# Side-chain changes in a minibinder against an Algoriphagus lipocalin-like protein

The target was a lipocalin-like domain-containing protein from Algoriphagus, and the sequence used may be just one domain of it. The binding site spanned several strands, nearby loops and the tail of the chain.

Target sequence: MKTVLLTFLFFLCYTLTFGQKLLGNWEWIENTEERSFRVTLFQDQDKSSSKSLIKGIHCGEYYNRGRVDCASTTSMILKPGELPNSWTGSINSNFSGETSKIRVTYIPDKDQLSWEIINPSGQFYFPHDAILKRENSL

Starting binder, 79 residues in three helices: MEELIDEVYEKVKKEFFEEVEKLKKKGYDSVEVELVFARVFEKYKEKAVEPIKDKIKRNQASNIIFAEVYRRLKEELKQ

The site's strands included target R38, T40, F42, C59, E61, V68 and C70. Its loops supplied R65, S72, N94 and F95, and the tail ran from E135 to L138. The binder met this surface mainly with helices 2 and 3.

All structures and mutation effects were computed, and none was measured. Each design was made from and compared with the template, the best design up to that point, and mutations carried forward only where stated.

## 1. E32K and F66N

Binder E32, in helix 2, had no steady target contact, while F66, in helix 3, lay against target C59, C70 and S72. The variant's predicted grip loosened drastically, and no reliable complex emerged. Replacing a large aromatic ring with a small polar amide probably removed important packing, although the charge reversal at 32 may have contributed.

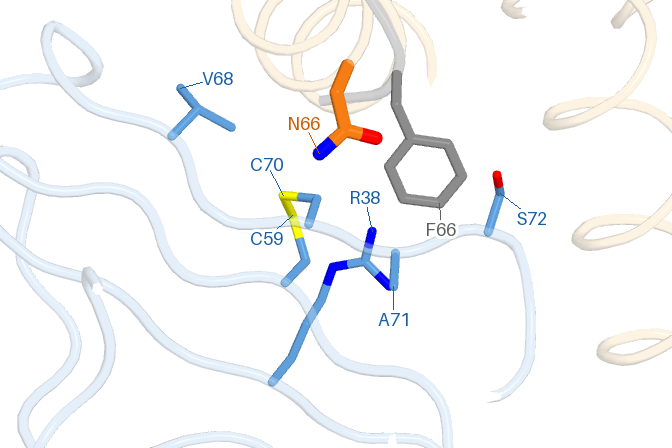
F66N laid onto the earlier design's pose near target C59, C70 and S72, with the old side chain gray, the new one orange and target residues blue, as in all close-ups. In every panel, a dashed line is a polar contact in that particular model; a bond that most other predictions lack is treated as absent in the text.

## 2. A67L and Y70R

In helix 3, binder A67 touched target E61, and Y70 rested on target R38 and L138. The variant was expected to come out ahead of the template if tested, and it became the new template.

L67 reached target C59 and V68 as well as E61. R70 kept the tyrosine's contacts and added a salt bridge to target E135, despite lying near the like-charged R38. Elsewhere, binder E2 paired with target R65. Fuller packing and new charge pairs could both have helped, and neither mutation could be credited alone.

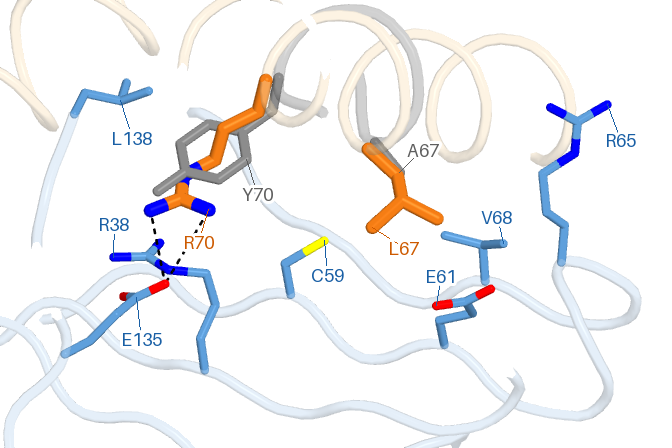
A67L and Y70R with target R38, C59, E61, V68, E135 and L138.

## 3. Q60M

Binder Q60, in helix 3, hydrogen-bonded to the backbone of target V68 and leaned on target F95. This variant was one to drop, with far weaker predicted binding. M60 held no steady target contact. Glutamine's amide apparently suited this spot between strand and loop better than a nonpolar chain of similar length.

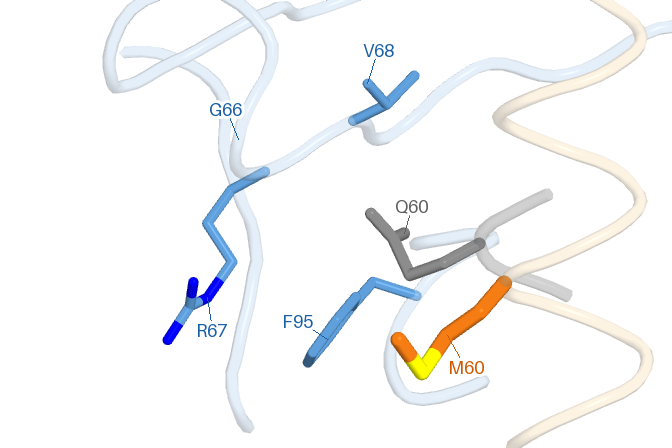
Q60M with target V68 and F95.

## 4. I64M

Binder I64, in helix 3, sat against target R65 and V68. The modelled grip became much looser. M64 retained only V68, and the salt bridge from binder E2 to target R65 disappeared. Isoleucine's compact, β-branched shape may have supported R65 in a way that flexible methionine could not.

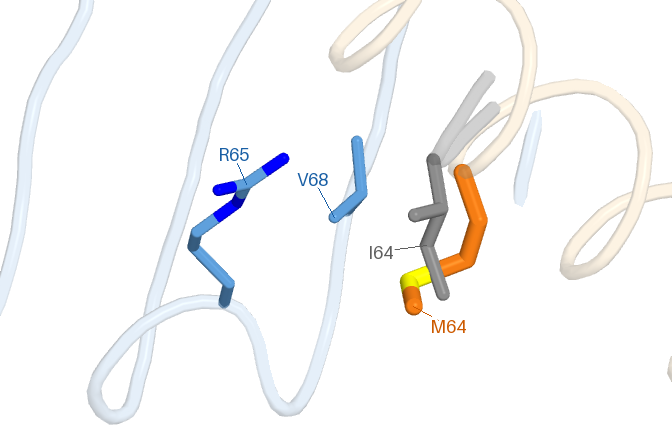
I64M with target R65 and V68.

## 5. K74Q

Binder K74, in helix 3, engaged the target's tail through a salt bridge to E135, a hydrogen bond to the N136 backbone and packing on L138. K74Q was predicted to finish far behind the template. Only the L138 contact survived, suggesting that the tail needed lysine's reach and positive charge.

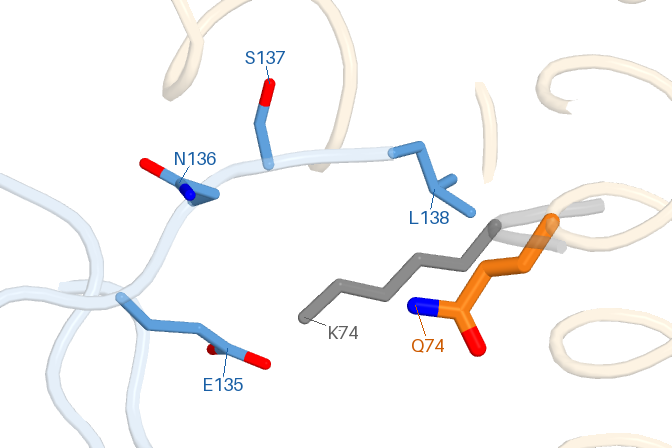
K74Q with target E135, N136 and L138.

## 6. E34D and N63D

Binder E34, in helix 2, paired with target R38, touched S137 and L138, and hydrogen-bonded to the L138 backbone. Binder N63, in helix 3, hydrogen-bonded to target N94 and the V68 backbone. The pair was rejected, as computed binding was far worse.

The shorter D34 kept R38 and L138 but lost S137. D63 gave up the backbone bonds to target V68 and N94, gained one to C70, and brought a negative charge near target D69. Repulsion there was a plausible cause, though the mutations were not separated.

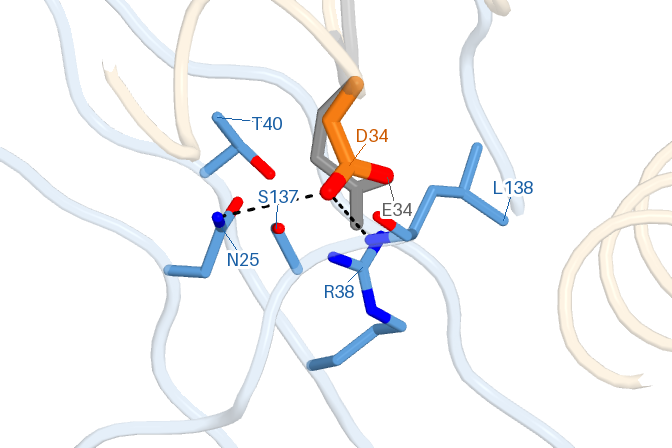
E34D with target R38, S137 and L138.

## 7. R70F

Binder R70 lay against target R38 and L138 and formed a salt bridge with E135. With phenylalanine, the predicted grip slackened severely, leaving no dependable pose. The starting design had docked with tyrosine here, so the ring itself was unlikely to be the whole problem. This charged neighborhood probably favored a side chain with a long reach and a polar tip.

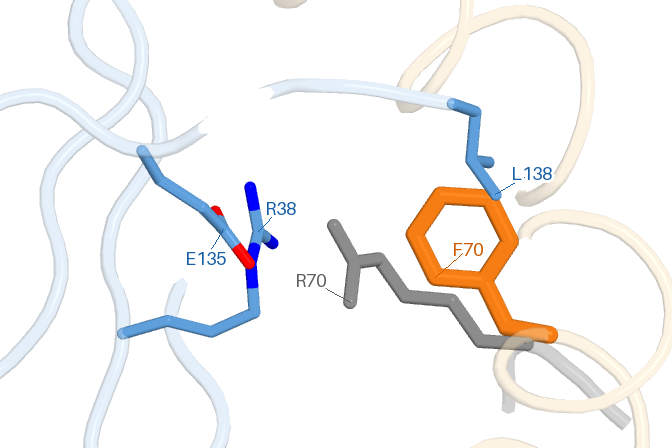
R70F laid onto the earlier design's pose, with target R38, E135 and L138.

## 8. F37L and L77F

Binder F37, in helix 2, and L77, in helix 3, both touched target L138. The variant was expected to trail the template by a wide margin. Both replacements still reached L138, but binder E34 lost its hydrogen bond to that residue's backbone. Moving the aromatic bulk may have reshaped the pocket around the tail, with either mutation responsible.

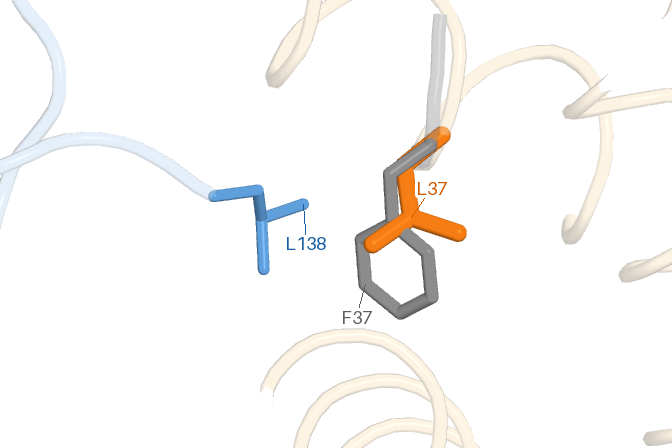
F37L with target L138.

## 9. L77E

This mutation put a charge on binder position 77, where leucine bordered target L138. It brought no real gain or loss in predicted binding, and L77 was retained. E77 still touched L138, presumably using its methylene groups while the carboxylate remained exposed.

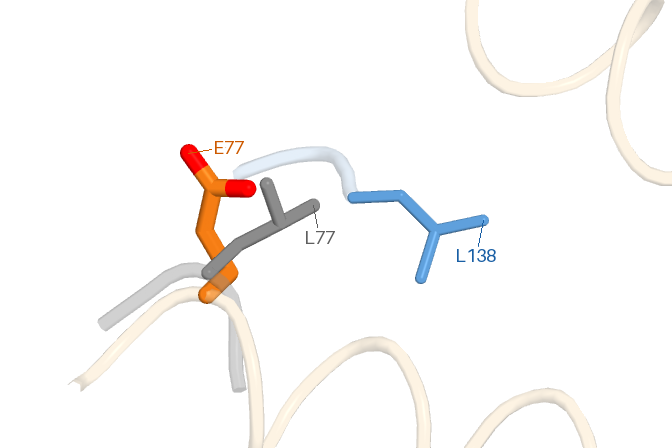
L77E with target L138.

## 10. E68V

Binder E68, in helix 3, lay along target R65 and formed a salt bridge with it. The modelled grip neither tightened nor loosened appreciably, so the template stood. V68 in the binder kept the packing without the charge pair, and binder R71 gained a hydrogen bond to target S36. The bridge seemed dispensable, perhaps because binder E2 also paired with R65.

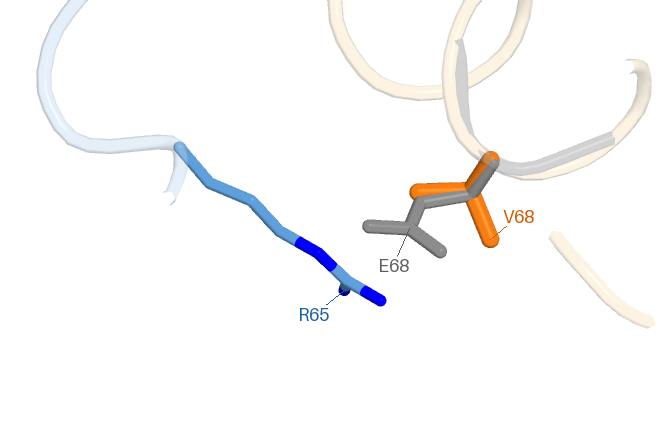
E68V with target R65.

## 11. L73Q

Binder L73, in helix 3, only grazed target L138. If tested, L73Q was expected to fall well below the template, and it gave no trustworthy complex. So slight a contact did not explain the loss. Leucine may have helped hold the binder's own helices together, a job poorly suited to an amide.

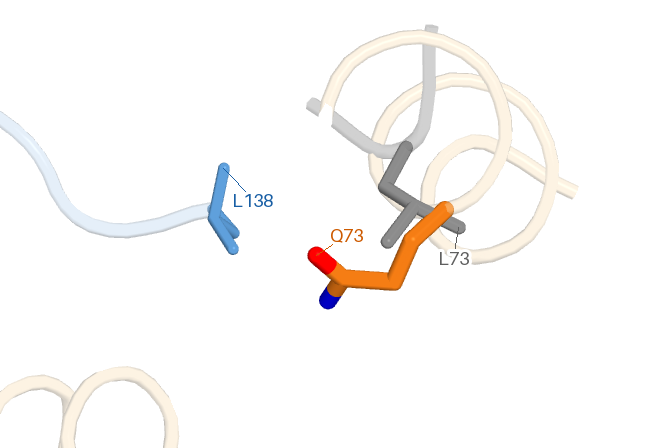
L73Q with target L138.

## 12. V31L and F37L

In helix 2, binder V31 sat on target G24 and T40, and F37 touched target L138. The variant was discarded for much poorer predicted binding. L31 traded T40 for target F42, L37 kept L138, and binder N63 lost its bond to the target N94 backbone. The larger residue at 31 may have nudged the binder out of place. F37L had now appeared in two weakened designs, making it a suspect too, though it was never tried alone.

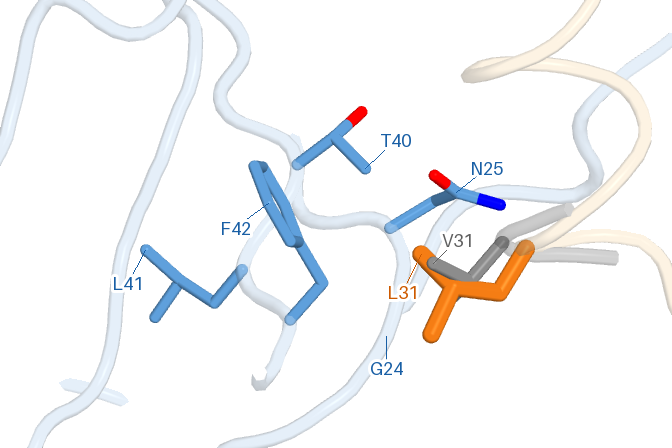
V31L with target G24, T40 and F42.

## 13. K74Y

Tyrosine replaced the binder lysine that contacted target E135, N136 and L138. The computed grip weakened sharply. Like glutamine, Y74 touched L138 but made neither the salt bridge nor the backbone hydrogen bond. Two neutral replacements with the same result strengthened the case for a positive charge here.

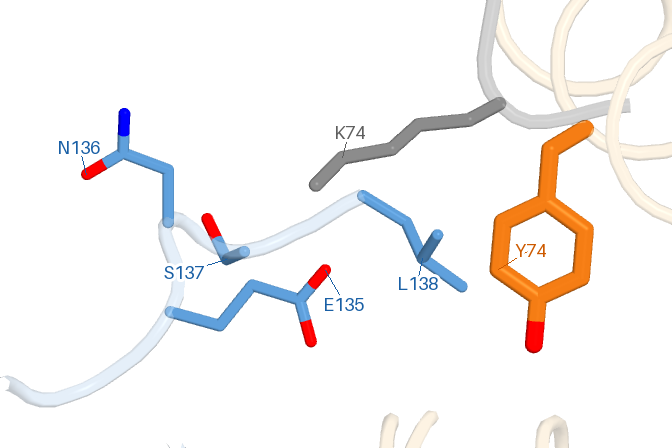
K74Y with target E135, N136 and L138.

## 14. S30L and I64L

Binder S30, at the start of helix 2, hydrogen-bonded to target N25 through both backbone and side chain, while I64 touched target R65 and V68. The variant was predicted to land far behind the template. L30 kept the backbone bond and reached target S137, but lacked serine's hydroxyl. L64 lost R65, just as methionine had. Either loss could have accounted for the decline.

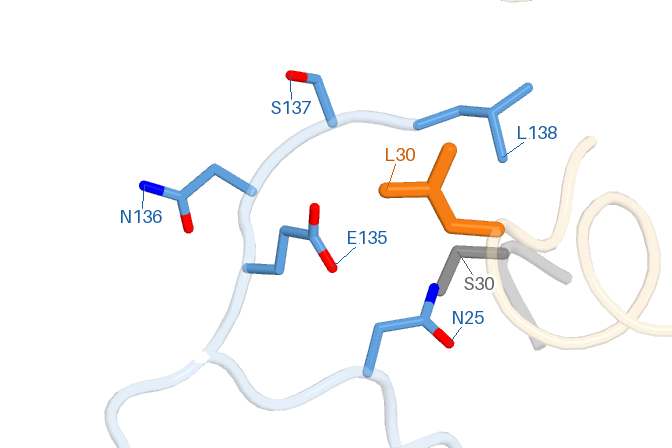
S30L with target N25 and S137.

## 15. E42L and R70H

Binder E42, in helix 2, hydrogen-bonded to target S72 and touched T73, while R70 contacted target R38, E135 and L138. This pair was dropped, with predicted binding far weaker and no credible pose. Leucine could not make the hydrogen bond, and the short, mostly neutral histidine was unlikely to replace arginine's salt bridge. Given the R70F result, the second mutation might have sufficed.

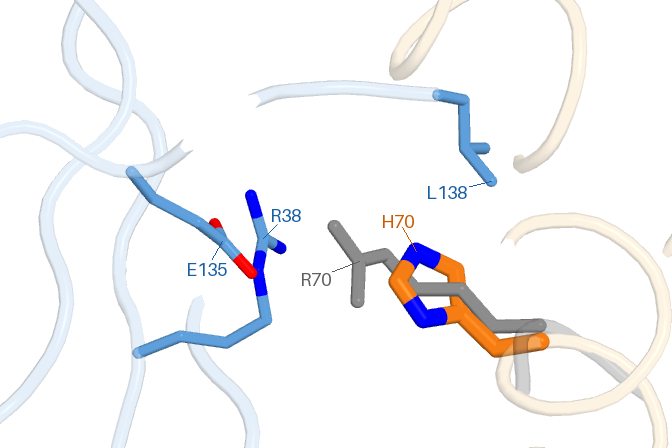
R70H laid onto the earlier design's pose, with target R38, E135 and L138.

## 16. N59R and L73M

In helix 3, binder N59 hydrogen-bonded to the target N94 backbone, and L73 brushed target L138. The predicted grip stayed about the same, and neither mutation was adopted.

R59 rested against N94 without the hydrogen bond, and M73 remained at the fringe of L138. Tolerance of methionine, unlike glutamine, fitted a need for hydrophobicity at 73. Binder Q60 also lost its bond to target V68, so that bond alone probably did not explain the cost of Q60M.

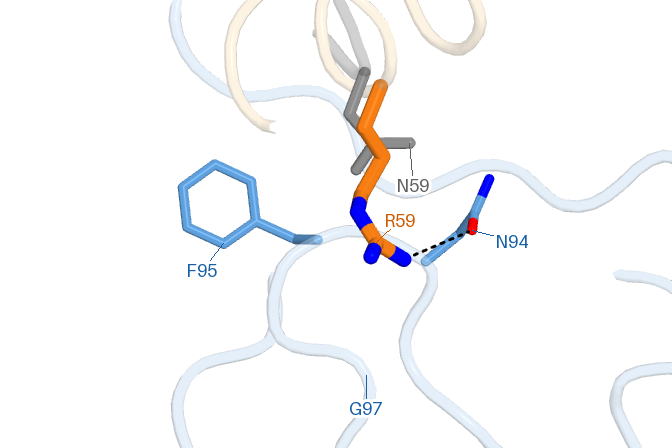
N59R with target N94 and F95.

## 17. L35I and Q60Y

Binder L35, in helix 2, met target F42, while Q60 contacted target V68 and F95. The variant was expected to rank far below the template, and no convincing complex was found. Position 60 had already responded badly to methionine, so a bulky tyrosine was a likely liability. Branching closer to the backbone at 35 might also have spoiled the fit against F42.

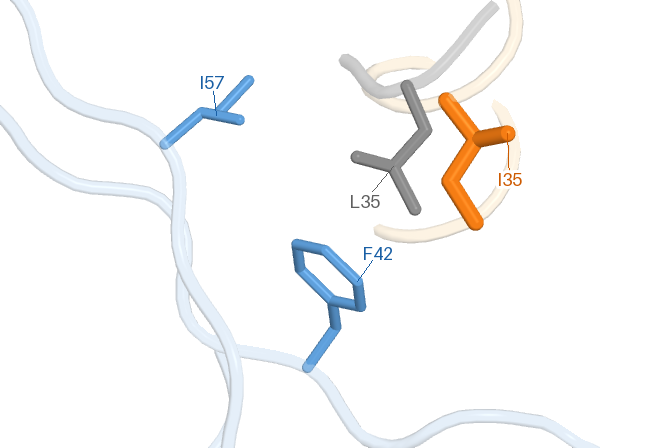
L35I laid onto the earlier design's pose, with target F42 and I57.

## 18. E34I and N63V

Both mutations replaced polar binder residues with branched hydrocarbons: E34 had held target R38 and the tail, and N63 had hydrogen-bonded to target V68 and N94. The variant was set aside, its modelled binding much worse.

I34 touched target T40 and L138, and V63 touched only target V68. The salt bridge and hydrogen bonds at both positions vanished, and the binder shifted. These polar links probably helped fix its orientation, though their separate contributions remained unknown.

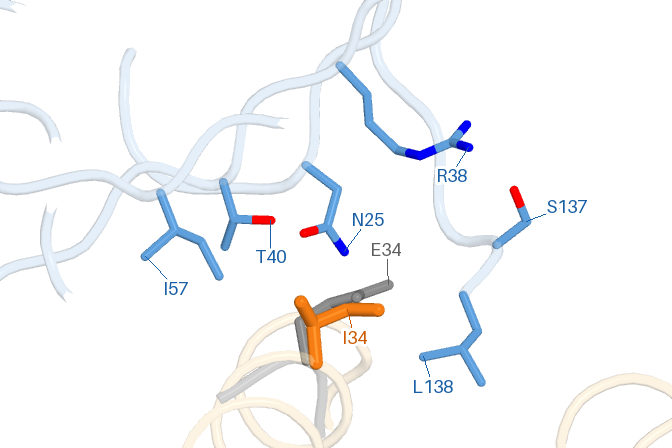
E34I with target R38, T40, S137 and L138.

## 19. V33A

Binder V33, in helix 2, was one of several residues surrounding target L138. The predicted grip of V33A tightened, and it became the template.

A33 still touched L138, and binder Y28 now packed against it too. Binder R70 and K74 lost contact with L138, with K74 meeting target S137 instead. The smaller side chain may have let the tail settle toward Y28.

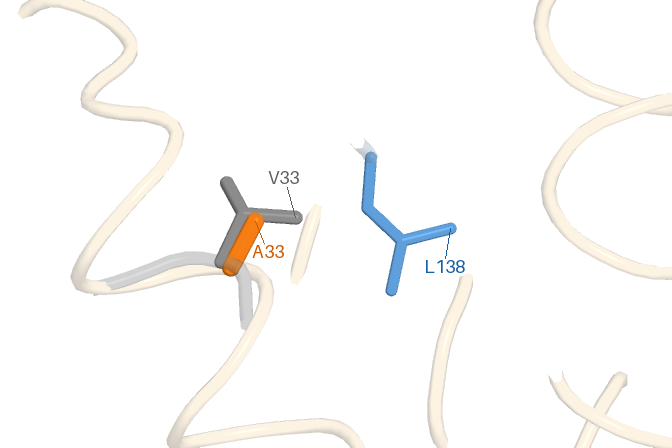
V33A with target L138.

## The final design

The best design carried V33A, A67L and Y70R. It had a confidently modelled interface and was predicted to bind far better than the starting design.

Final sequence: MEELIDEVYEKVKKEFFEEVEKLKKKGYDSVEAELVFARVFEKYKEKAVEPIKDKIKRNQASNIIFLEVRRRLKEELKQ

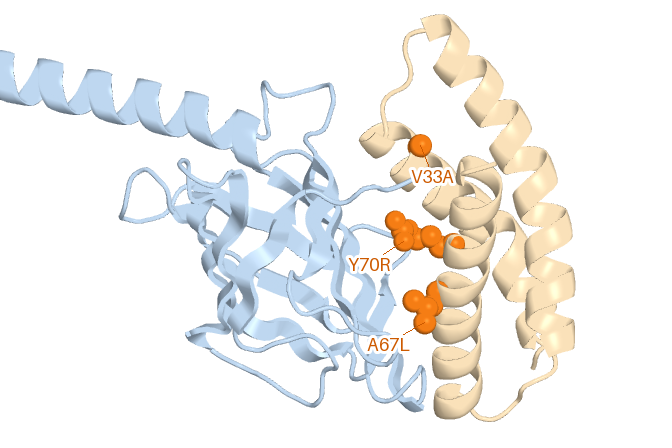
The final complex, with the target pale blue, the binder pale orange and the side chains that differ from the start shown as orange spheres.

## What the target wanted from a binder

At the target's tail, the predictions favored a roomy, largely hydrophobic pocket for L138, lined by binder F16, Y28, A33 and F37, with positive charge beside E135. Binder R70 and K74 supplied that charge, and neutral replacements fared badly even as single mutations. Binder E34 linked target R38 to the tail, although its importance was probed only alongside changes at 63.

Across the strands, the predictions favored hydrophobic cover for target C59, V68 and C70 from binder I64, F66 and L67, edged by the amides of Q60 and N63 near target N94 and F95. Single mutations supported Q60 and I64, while the evidence for the others came from pairs. The same caution applied to keeping binder S30, V31, L35, F37 and E42.

Binder positions 68 and 77, and apparently 59, offered some freedom but no predicted gain. The changes to avoid were removing the positive charge at 70 or 74, replacing the amide at 60 with a hydrophobic group, altering isoleucine's shape at 64, and putting a polar residue at 73, which seemed to need a hydrophobic side chain despite scarcely reaching the target.